Target, a DUF5615 domain-containing protein from an Acidimicrobiales bacterium: MRLLIDEMHSPRVAEALRADGWDAVALAEDGTLRGSPDARLLAVAVEAGRTMVTEDNGDFLRLAHLSRSEGNAHCGIIITASTRFYRGSVAYPNNLIEALRRFLAAPPVDGDTWVWWLS

Starting antibody Fv: VH: EVQLVESGGGVVQPGRSLRLSCAASEFTINDFTMHWVRQAPGKGLEWVALIVRGRNFKYYADSVKGRFTISRDNSKNTLYLQMNSLRAEDTAVYYCARGKGGELLGFAEIEVWGQGTTVTVSS VL: EIVMTQSPAFMSATPGDKVNISCKASQDIKRQLNWYQQKPGEAAIFIIQEASKLQPGISPRFSGSGYGTDFTLTINNIESEDAAYYFCLQIFDLPLTFGGGTKVEIK

Computed backbone of the complex, before any changes:
Amino acid sequence: MRLLIDEMHSPRVAEALRADGWDAVALAEDGTLRGSPDARLLAVAVEAGRTMVTEDNGDFLRLAHLSRSEGNAHCGIIITASTRFYRGSVAYPNNLIEALRRFLAAPPVDGDTWVWWLS
Amino acid sequence: EVQLVESGGGVVQPGRSLRLSCAASEFTINDFTMHWVRQAPGKGLEWVALIVRGRNFKYYADSVKGRFTISRDNSKNTLYLQMNSLRAEDTAVYYCARGKGGELLGFAEIEVWGQGTTVTVSS
Amino acid sequence: EIVMTQSPAFMSATPGDKVNISCKASQDIKRQLNWYQQKPGEAAIFIIQEASKLQPGISPRFSGSGYGTDFTLTINNIESEDAAYYFCLQIFDLPLTFGGGTKVEIK
Repeated sequence: MRLLIDEMHSPRVAEALRADGWDAVALAEDGTLRGSPDARLLAVAVEAGRTMVTEDNGDFLRLAHLSRSEGNAHCGIIITASTRFYRGSVAYPNNLIEALRRFLAAPPVDGDTWVWWLS
Repeated sequence: EVQLVESGGGVVQPGRSLRLSCAASEFTINDFTMHWVRQAPGKGLEWVALIVRGRNFKYYADSVKGRFTISRDNSKNTLYLQMNSLRAEDTAVYYCARGKGGELLGFAEIEVWGQGTTVTVSS
Repeated sequence: EIVMTQSPAFMSATPGDKVNISCKASQDIKRQLNWYQQKPGEAAIFIIQEASKLQPGISPRFSGSGYGTDFTLTINNIESEDAAYYFCLQIFDLPLTFGGGTKVEIK
């Protein structure tokens, strides 16, 4: 499973996952795509064959709903609830890194076009 | 040489349908995000639709959404534009275009263009 | 939707001239602006990626610059083979939108 981590998340998340051997790229590391609209980023993620990792406070939930209603396939979206993975917390980003490690080791999803709230 | 050849254009009455085809040579069409672009007489270019490589993910301009369908047939290495409920304002030269491949920079970077096929919608 | 305003619509140049073509975006699009050339009777070709990246096989006489809303395509030492229609494309947001184009003629 190949991840694209949205720009609000610390680049340390992708770095840690890559150190484990996972294919993860962070938008925070990419000067070209930073600040892009969420509709563009979803299309970029699909084109790259990557699962989007993003928060619940952007447009991705609305876009995921539209994709399902229109029959548009995507490579999956992982929602990191901002109340669960609060970026101002001392636990962040280590709590998110550990949650993603567990997810990647045993993905609770199969196929495409899923939306998963990371636990 | 990489080529895109459009066909299926013609003159039709409003409310009718046409299907445009775009035959690809020297590359596998499913490996690239594909686009349709049009240019009305005396006007600028208008992007119409895309379909993402290897995926059933499509995006349409508002002017055609609900009336046009982009698709591909991998066994024929061909892109299609099904145009229903045609209107006079759909009159244009229609171009097929291939996106530039690449991680994180893909579909939006239209790279290769066809020569176009003409659609005229008149009553 | 992002409006791209391209100018001039038409220009005539003499071989050896330096030519500038402008595209202006209705909002900040970062560097997400491509340039294309279409010669009469031919398919368009991709010349500049993301404001300034010259594409392989394209003459180094072509260059691009800009960030945000104001972008320029420059043709140094223009030659008769450069007579073409030039247009920009913003790739920042969907739907993709083009500038109105610039027809360049060589005297």

The site centred on the target helix spanning Ala39 to Ala48. In the starting complex, CDR-H2 lay against target Val46, Glu47 and the loop around Asn72, while CDR-H3 crossed the helix and reached Arg2 and Arg50. The light chain met target Thr32, Arg40 and the Gly35–Pro37 loop. Residues are numbered sequentially along each chain. All structures and binding effects were computed, and none was measured.

## Mutant 1: heavy F57D

Heavy Phe57 in CDR-H2 rested against target Leu42, Ala43, Val46 and Asn72. With aspartate there, predicted binding was far weaker than for the starting design, and the complex could not be modelled reliably. A short, charged side chain probably could not replace a ring covering this largely nonpolar patch.

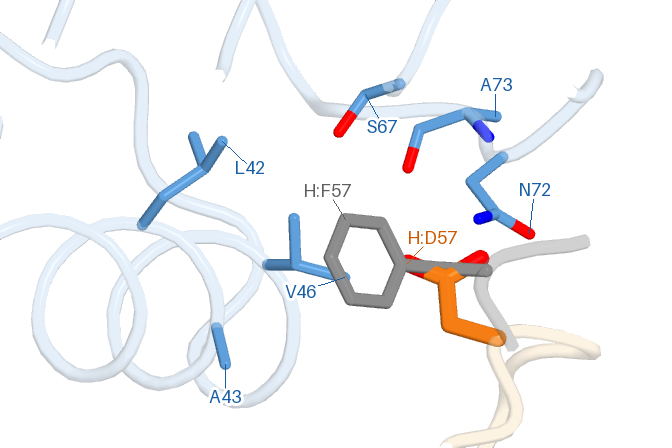
Heavy F57D near target Leu42, Ala43, Val46 and Asn72, with the old side chain gray, the new one orange and target residues blue. Throughout, dashed lines are the polar contacts of just the one model drawn; the discussion ignores those that don't recur across predictions.

## Mutant 2: heavy T33V

Heavy Thr33 in CDR-H1 only grazed target Glu47. The valine mutant underperformed badly in silico, although Val33 made closer contact with Glu47 and heavy Leu104 gained contact with target Val44. Because valine nearly matches threonine in shape, the likely cost was a methyl group replacing a hydroxyl beside a carboxylate.

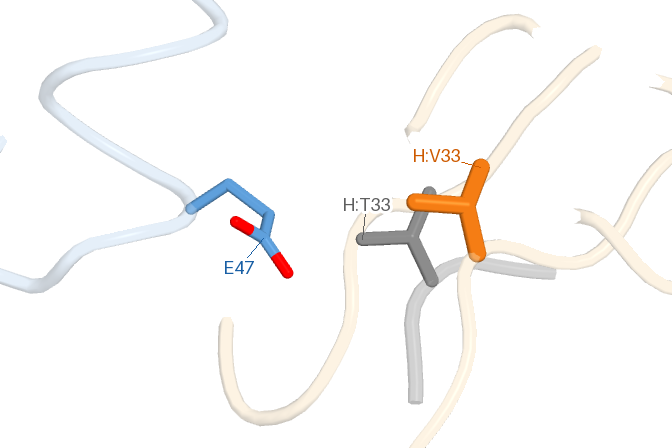
Heavy T33V beside target Glu47.

## Mutant 3: light L96F

Light Leu96 in CDR-L3 had no persistent contact with the target. Phenylalanine gave a better predicted binder, which became the current lead. The ring lay against target Arg40, and heavy Leu104 engaged target Val44. The larger side chain probably bridged a gap, and aromatic rings make good partners for arginine.

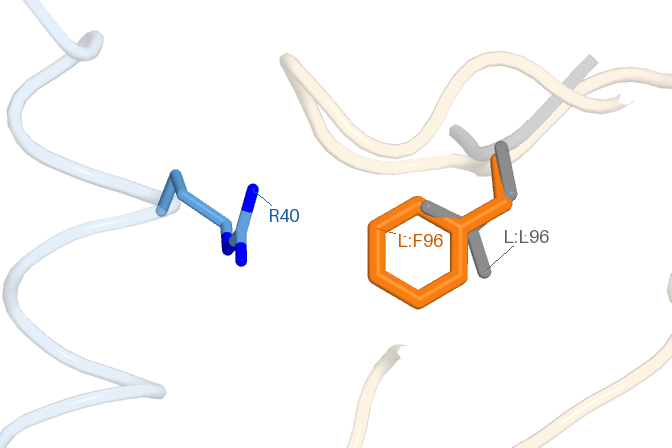
Light L96F beside target Arg40.

## Mutant 4: heavy T33G

This substitution removed the heavy Thr33 side chain from the fringe of target Glu47. It was expected to reduce affinity sharply. Gly33 remained marginal to Glu47; light Gln32 gained a hydrogen bond to target Arg40, while heavy Phe107 lost its packing there. Loss of the hydroxyl, perhaps with a looser loop, may account for the result.

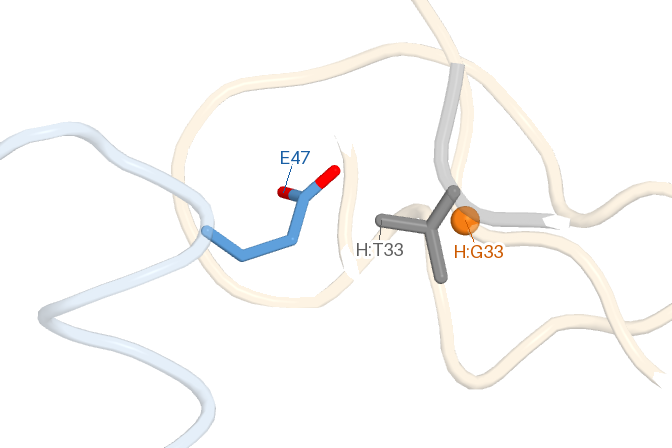
Heavy T33G beside target Glu47.

## Mutant 5: heavy T33R

Arginine introduced a long, cationic side chain where heavy Thr33 skimmed target Glu47. The mutant was a much poorer predicted binder. Arg33 formed a salt bridge with Glu47 but also approached the like-charged target Arg40. Heavy Arg53 and Arg55 gained hydrogen bonds, whereas heavy Val52, Asn56 and Leu105 lost contacts with target Val46, Ala73 and Thr32, respectively. Repulsion and crowding apparently outweighed the new ion pair.

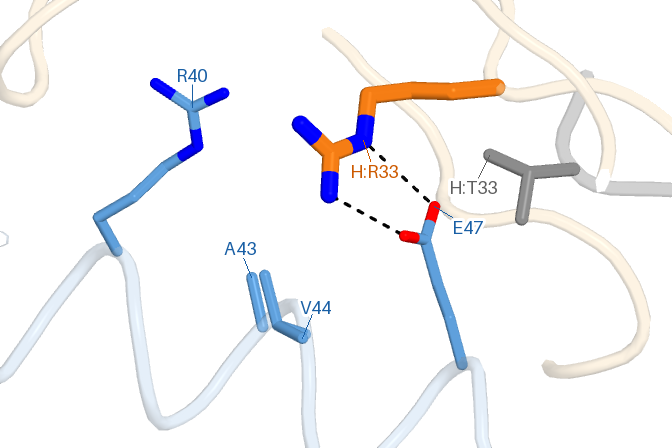
Heavy T33R near target Arg40, Ala43, Val44 and Glu47.

## Mutant 6: light F92N

Light Phe92 in CDR-L3 covered target Gly35, Ser36 and Pro37. Asparagine weakened predicted binding, and it only brushed target Pro37 and Arg40. The exposed backbone and proline of this loop seem to suit a broad ring better than a small amide.

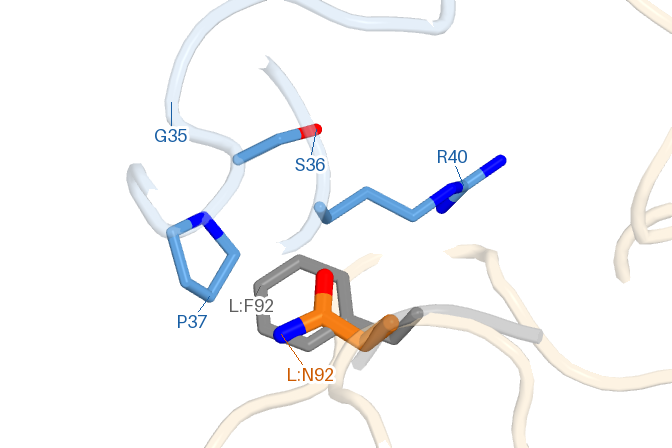
Light F92N near target Gly35, Ser36, Pro37 and Arg40.

## Mutant 7: heavy L104N

In the current lead, heavy Leu104 in CDR-H3 nestled against target Leu4, Leu33 and Val44. The asparagine mutant performed comparably in silico and was not retained. Asn104 hydrogen-bonded to target Arg50, while heavy Glu103 lost its salt bridges to target Arg2 and Arg50, and heavy Leu105 left target Thr32. The loop tip appeared able to exchange contacts at little net cost.

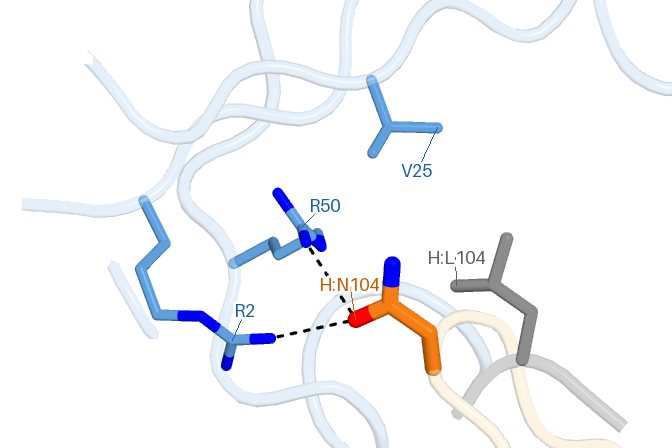
Heavy L104N near target Arg2, Val25 and Arg50, with the old binder laid onto the new pose.

## Mutant 8: heavy R53F

Heavy Arg53 in CDR-H2 lay along target Glu47, forming a salt bridge with its side chain and a hydrogen bond to its backbone. Predicted binding was much weaker with phenylalanine. The ring still touched Glu47 but made neither polar interaction. A bulky, nonpolar group was probably ill suited to this acidic end of the helix.

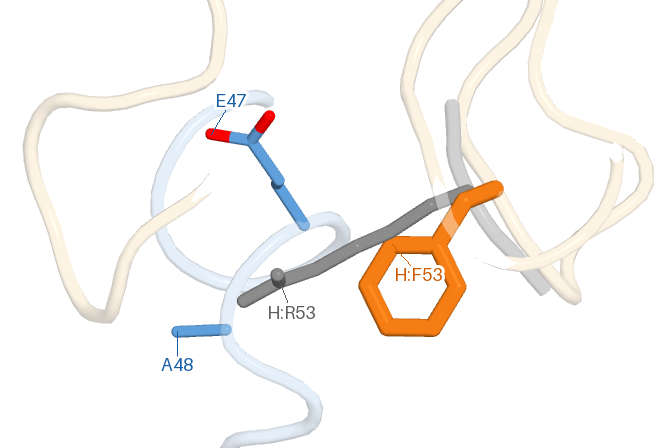
Heavy R53F beside target Glu47 and Ala48.

## Mutant 9: light D93E

Light Asp93 in CDR-L3 leaned on target Pro37. Lengthening it to glutamate produced a poorer predicted binder. Both the charge and the Pro37 contact were preserved, so the contacts did not explain the difference.

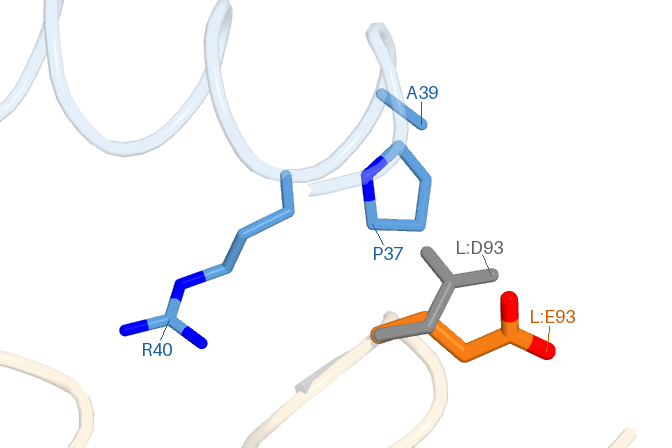
Light D93E near target Pro37, Ala39 and Arg40.

## Mutant 10: heavy F107I

Heavy Phe107 in CDR-H3 spanned target Arg40, Ala43, Val44 and Glu47. Isoleucine left predicted binding essentially unchanged, and phenylalanine was kept. Ile107 touched Ala43 and hydrogen-bonded to Glu47 through its own backbone. Heavy Leu105 reached target Leu4 and light Gln32 bonded to target Ser36, while heavy Glu103 lost both salt bridges and heavy Leu104 left target Leu33. These gains and losses may have cancelled.

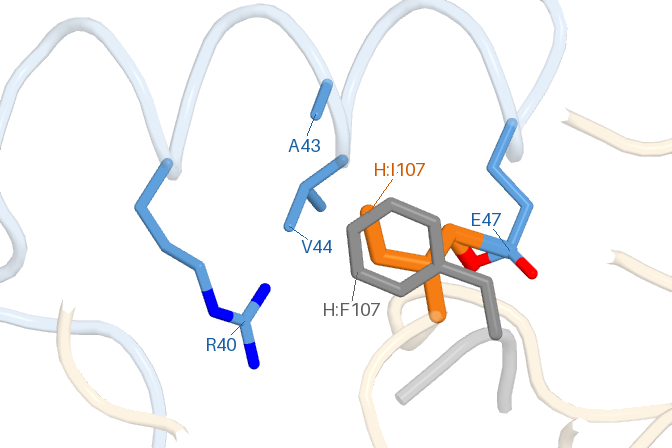
Heavy F107I against target Arg40, Ala43, Val44 and Glu47.

## Mutant 11: heavy T33Y

Tyrosine replaced heavy Thr33, which made only glancing contact with target Glu47. The mutant underperformed the current lead by a wide margin in silico, and no dependable binding arrangement emerged. Although tyrosine has a hydroxyl, it sits at the far end of a ring that was probably too large for this space.

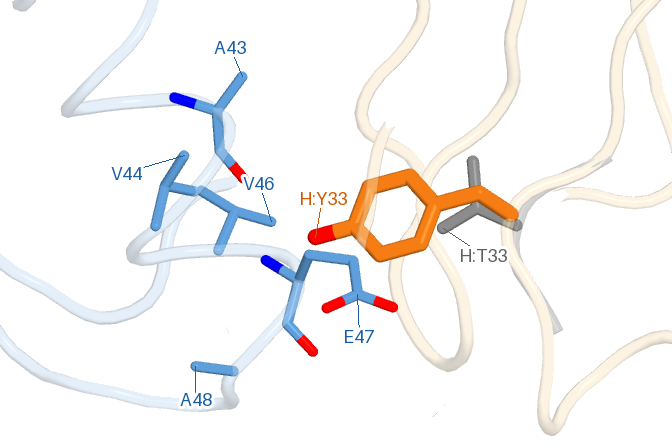
Heavy T33Y laid onto the earlier design's pose, near target Ala43, Val44, Val46, Glu47 and Ala48.

## Mutant 12: light L94F

Light Leu94 in CDR-L3 just reached target Ala39 and Ala43. Phenylalanine was expected to enhance affinity, and it joined light L96F in the current lead. Phe94 settled against both alanines and target Arg40. The short alanine side chains probably left a shallow surface that the ring covered more fully.

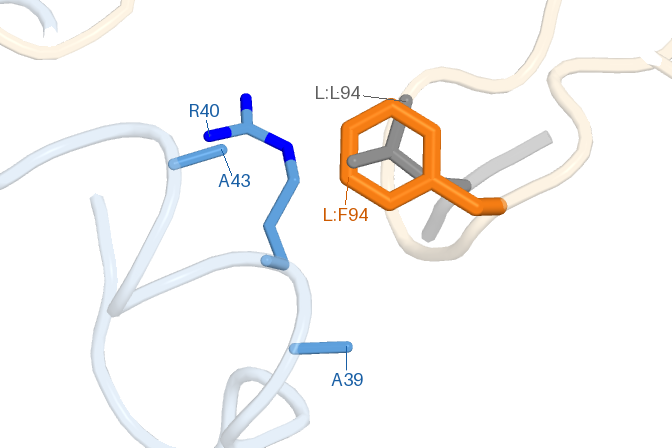
Light L94F against target Ala39, Arg40 and Ala43.

## Mutant 13: heavy G99E

Heavy Gly99, at the start of CDR-H3, made no lasting target contact. The glutamate mutant outperformed the current lead in silico and replaced it. Glu99 itself lay near the like-charged target Glu47, which does not explain a gain. Heavy Arg53 also lost its salt bridge to Glu47, and heavy Leu104 and Phe107 lost packing against target Val44 and Arg40, respectively. However, heavy Leu105 newly engaged target Leu4, Asp30 and Val44, suggesting an indirect benefit from a reshaped loop.

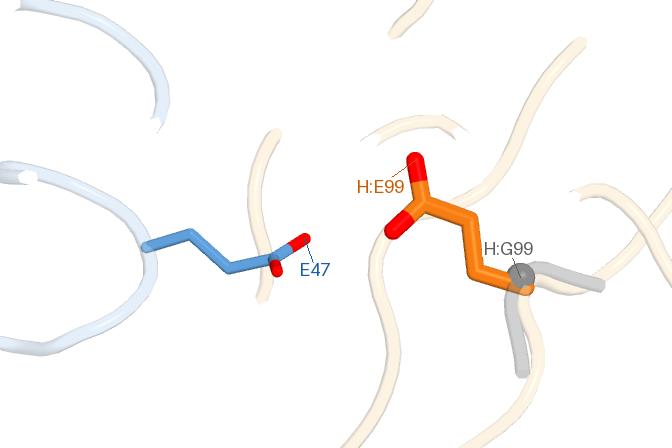
Heavy G99E near target Glu47.

## Mutant 14: light Q32K

Light Gln32 in CDR-L1 hydrogen-bonded to target Arg40 and to the backbone of target Thr32. Lysine was expected to reduce affinity. It kept the Thr32 bond but lost the one to Arg40, although heavy Phe107 regained packing there. The likely reason is that glutamine can both donate and accept hydrogen bonds, whereas lysine only donates and shares arginine's charge.

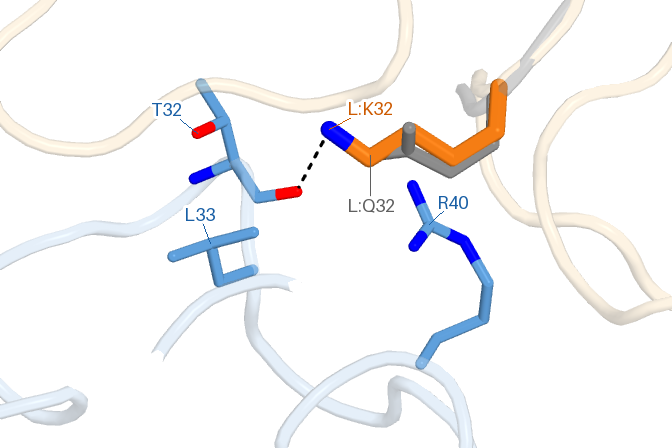
Light Q32K near target Thr32, Leu33 and Arg40.

## Mutant 15: heavy A108V

Heavy Ala108 in CDR-H3 had no stable contact with the target. Predicted binding was weaker with valine, which likewise made none. Light Phe96 gained contact with target Arg40, but heavy Phe107 lost its backbone hydrogen bond to that residue. The branched side chain may have disturbed the neighbouring backbone.

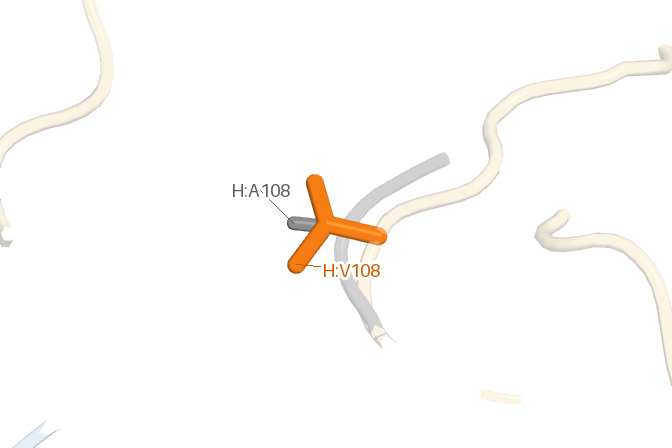
Heavy A108V, with no target residue close enough to be drawn.

## Mutant 16: heavy R53S

In the current lead, heavy Arg53 still lay against target Glu47 and bonded to its backbone, but lacked the salt bridge. Serine was neither a better nor a poorer predicted binder, so arginine stayed. Ser53 scarcely reached Glu47. The earlier phenylalanine penalty may therefore have reflected nonpolar bulk, although that mutant also had a salt bridge to lose.

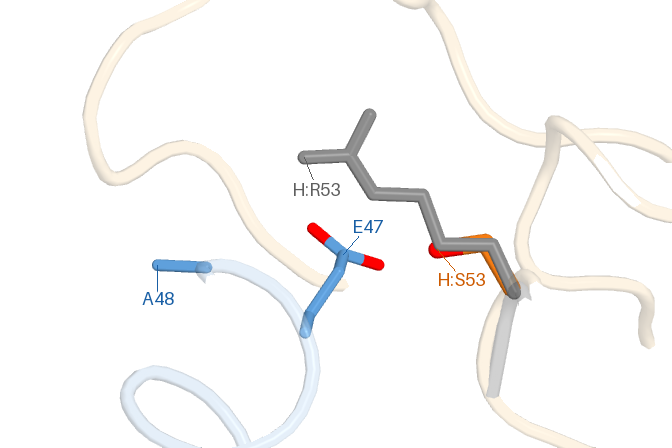
Heavy R53S beside target Glu47 and Ala48.

## Mutant 17: light D93E

Light Asp93, still touching target Pro37, was again changed to glutamate, now alongside light L94F and heavy G99E. This time the substitution was about neutral in silico, and it was not adopted. The Pro37 contact persisted, and the contacts did not reveal why the two backgrounds responded differently.

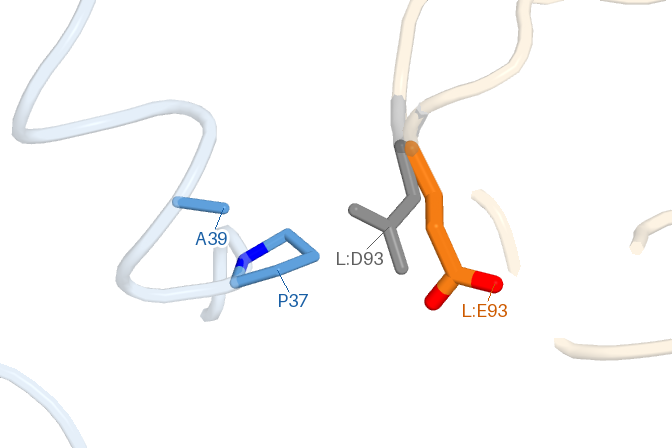
Light D93E near target Pro37 and Ala39.

## Final design

The best design combined heavy G99E with light L94F/L96F: VH: EVQLVESGGGVVQPGRSLRLSCAASEFTINDFTMHWVRQAPGKGLEWVALIVRGRNFKYYADSVKGRFTISRDNSKNTLYLQMNSLRAEDTAVYYCAREKGGELLGFAEIEVWGQGTTVTVSS VL: EIVMTQSPAFMSATPGDKVNISCKASQDIKRQLNWYQQKPGEAAIFIIQEASKLQPGISPRFSGSGYGTDFTLTINNIESEDAAYYFCLQIFDFPFTFGGGTKVEIK

It was a far better predicted binder than the starting Fv, with a confidently modelled interface. Heavy Thr33 hydrogen-bonded to target Glu47 in this model, consistent with the inferred role of its hydroxyl. The contact of light Phe96 with target Arg40 was no longer evident.

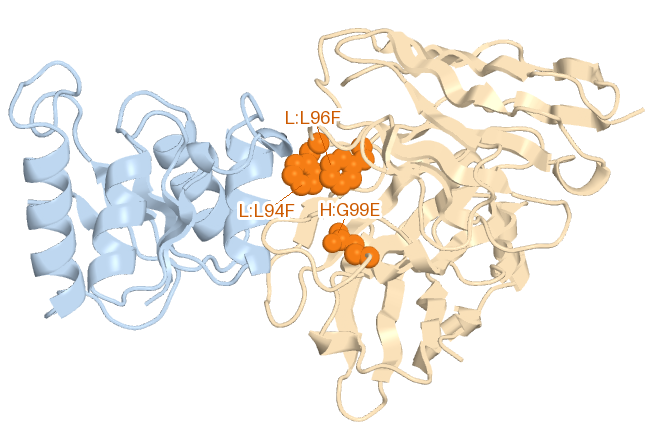
The final complex, with the target pale blue, the binder pale orange and the side chains that differ from the start as orange spheres.

## What the predictions favor

The predictions favored aromatic cover over the target's shallow surfaces: heavy Phe57 at Ala43 and Val46, light Phe92 over Gly35–Pro37, and light Phe94 at Ala39 and Ala43. Phenylalanine was also preferred at light position 96, near target Arg40. Small polar replacements at heavy 57 and light 92 were disfavored.

The target's charged residues called for compact polar partners. Glu47 was best served by heavy Thr33, where valine, glycine, arginine and tyrosine all carried large predicted penalties. Arg40 suited the neutral amide of light Gln32, and both substitutions that placed a positive charge near it weakened predicted binding. Heavy position 53 accepted arginine or serine, but phenylalanine was strongly disfavored.

In CDR-H3, the predictions preferred glutamate at 99, perhaps because it helped seat heavy Leu105 against target Leu4 and Val44, and alanine over valine at 108. Heavy L104N and F107I were tolerated without predicted gain, and lengthening light Asp93 offered no advantage.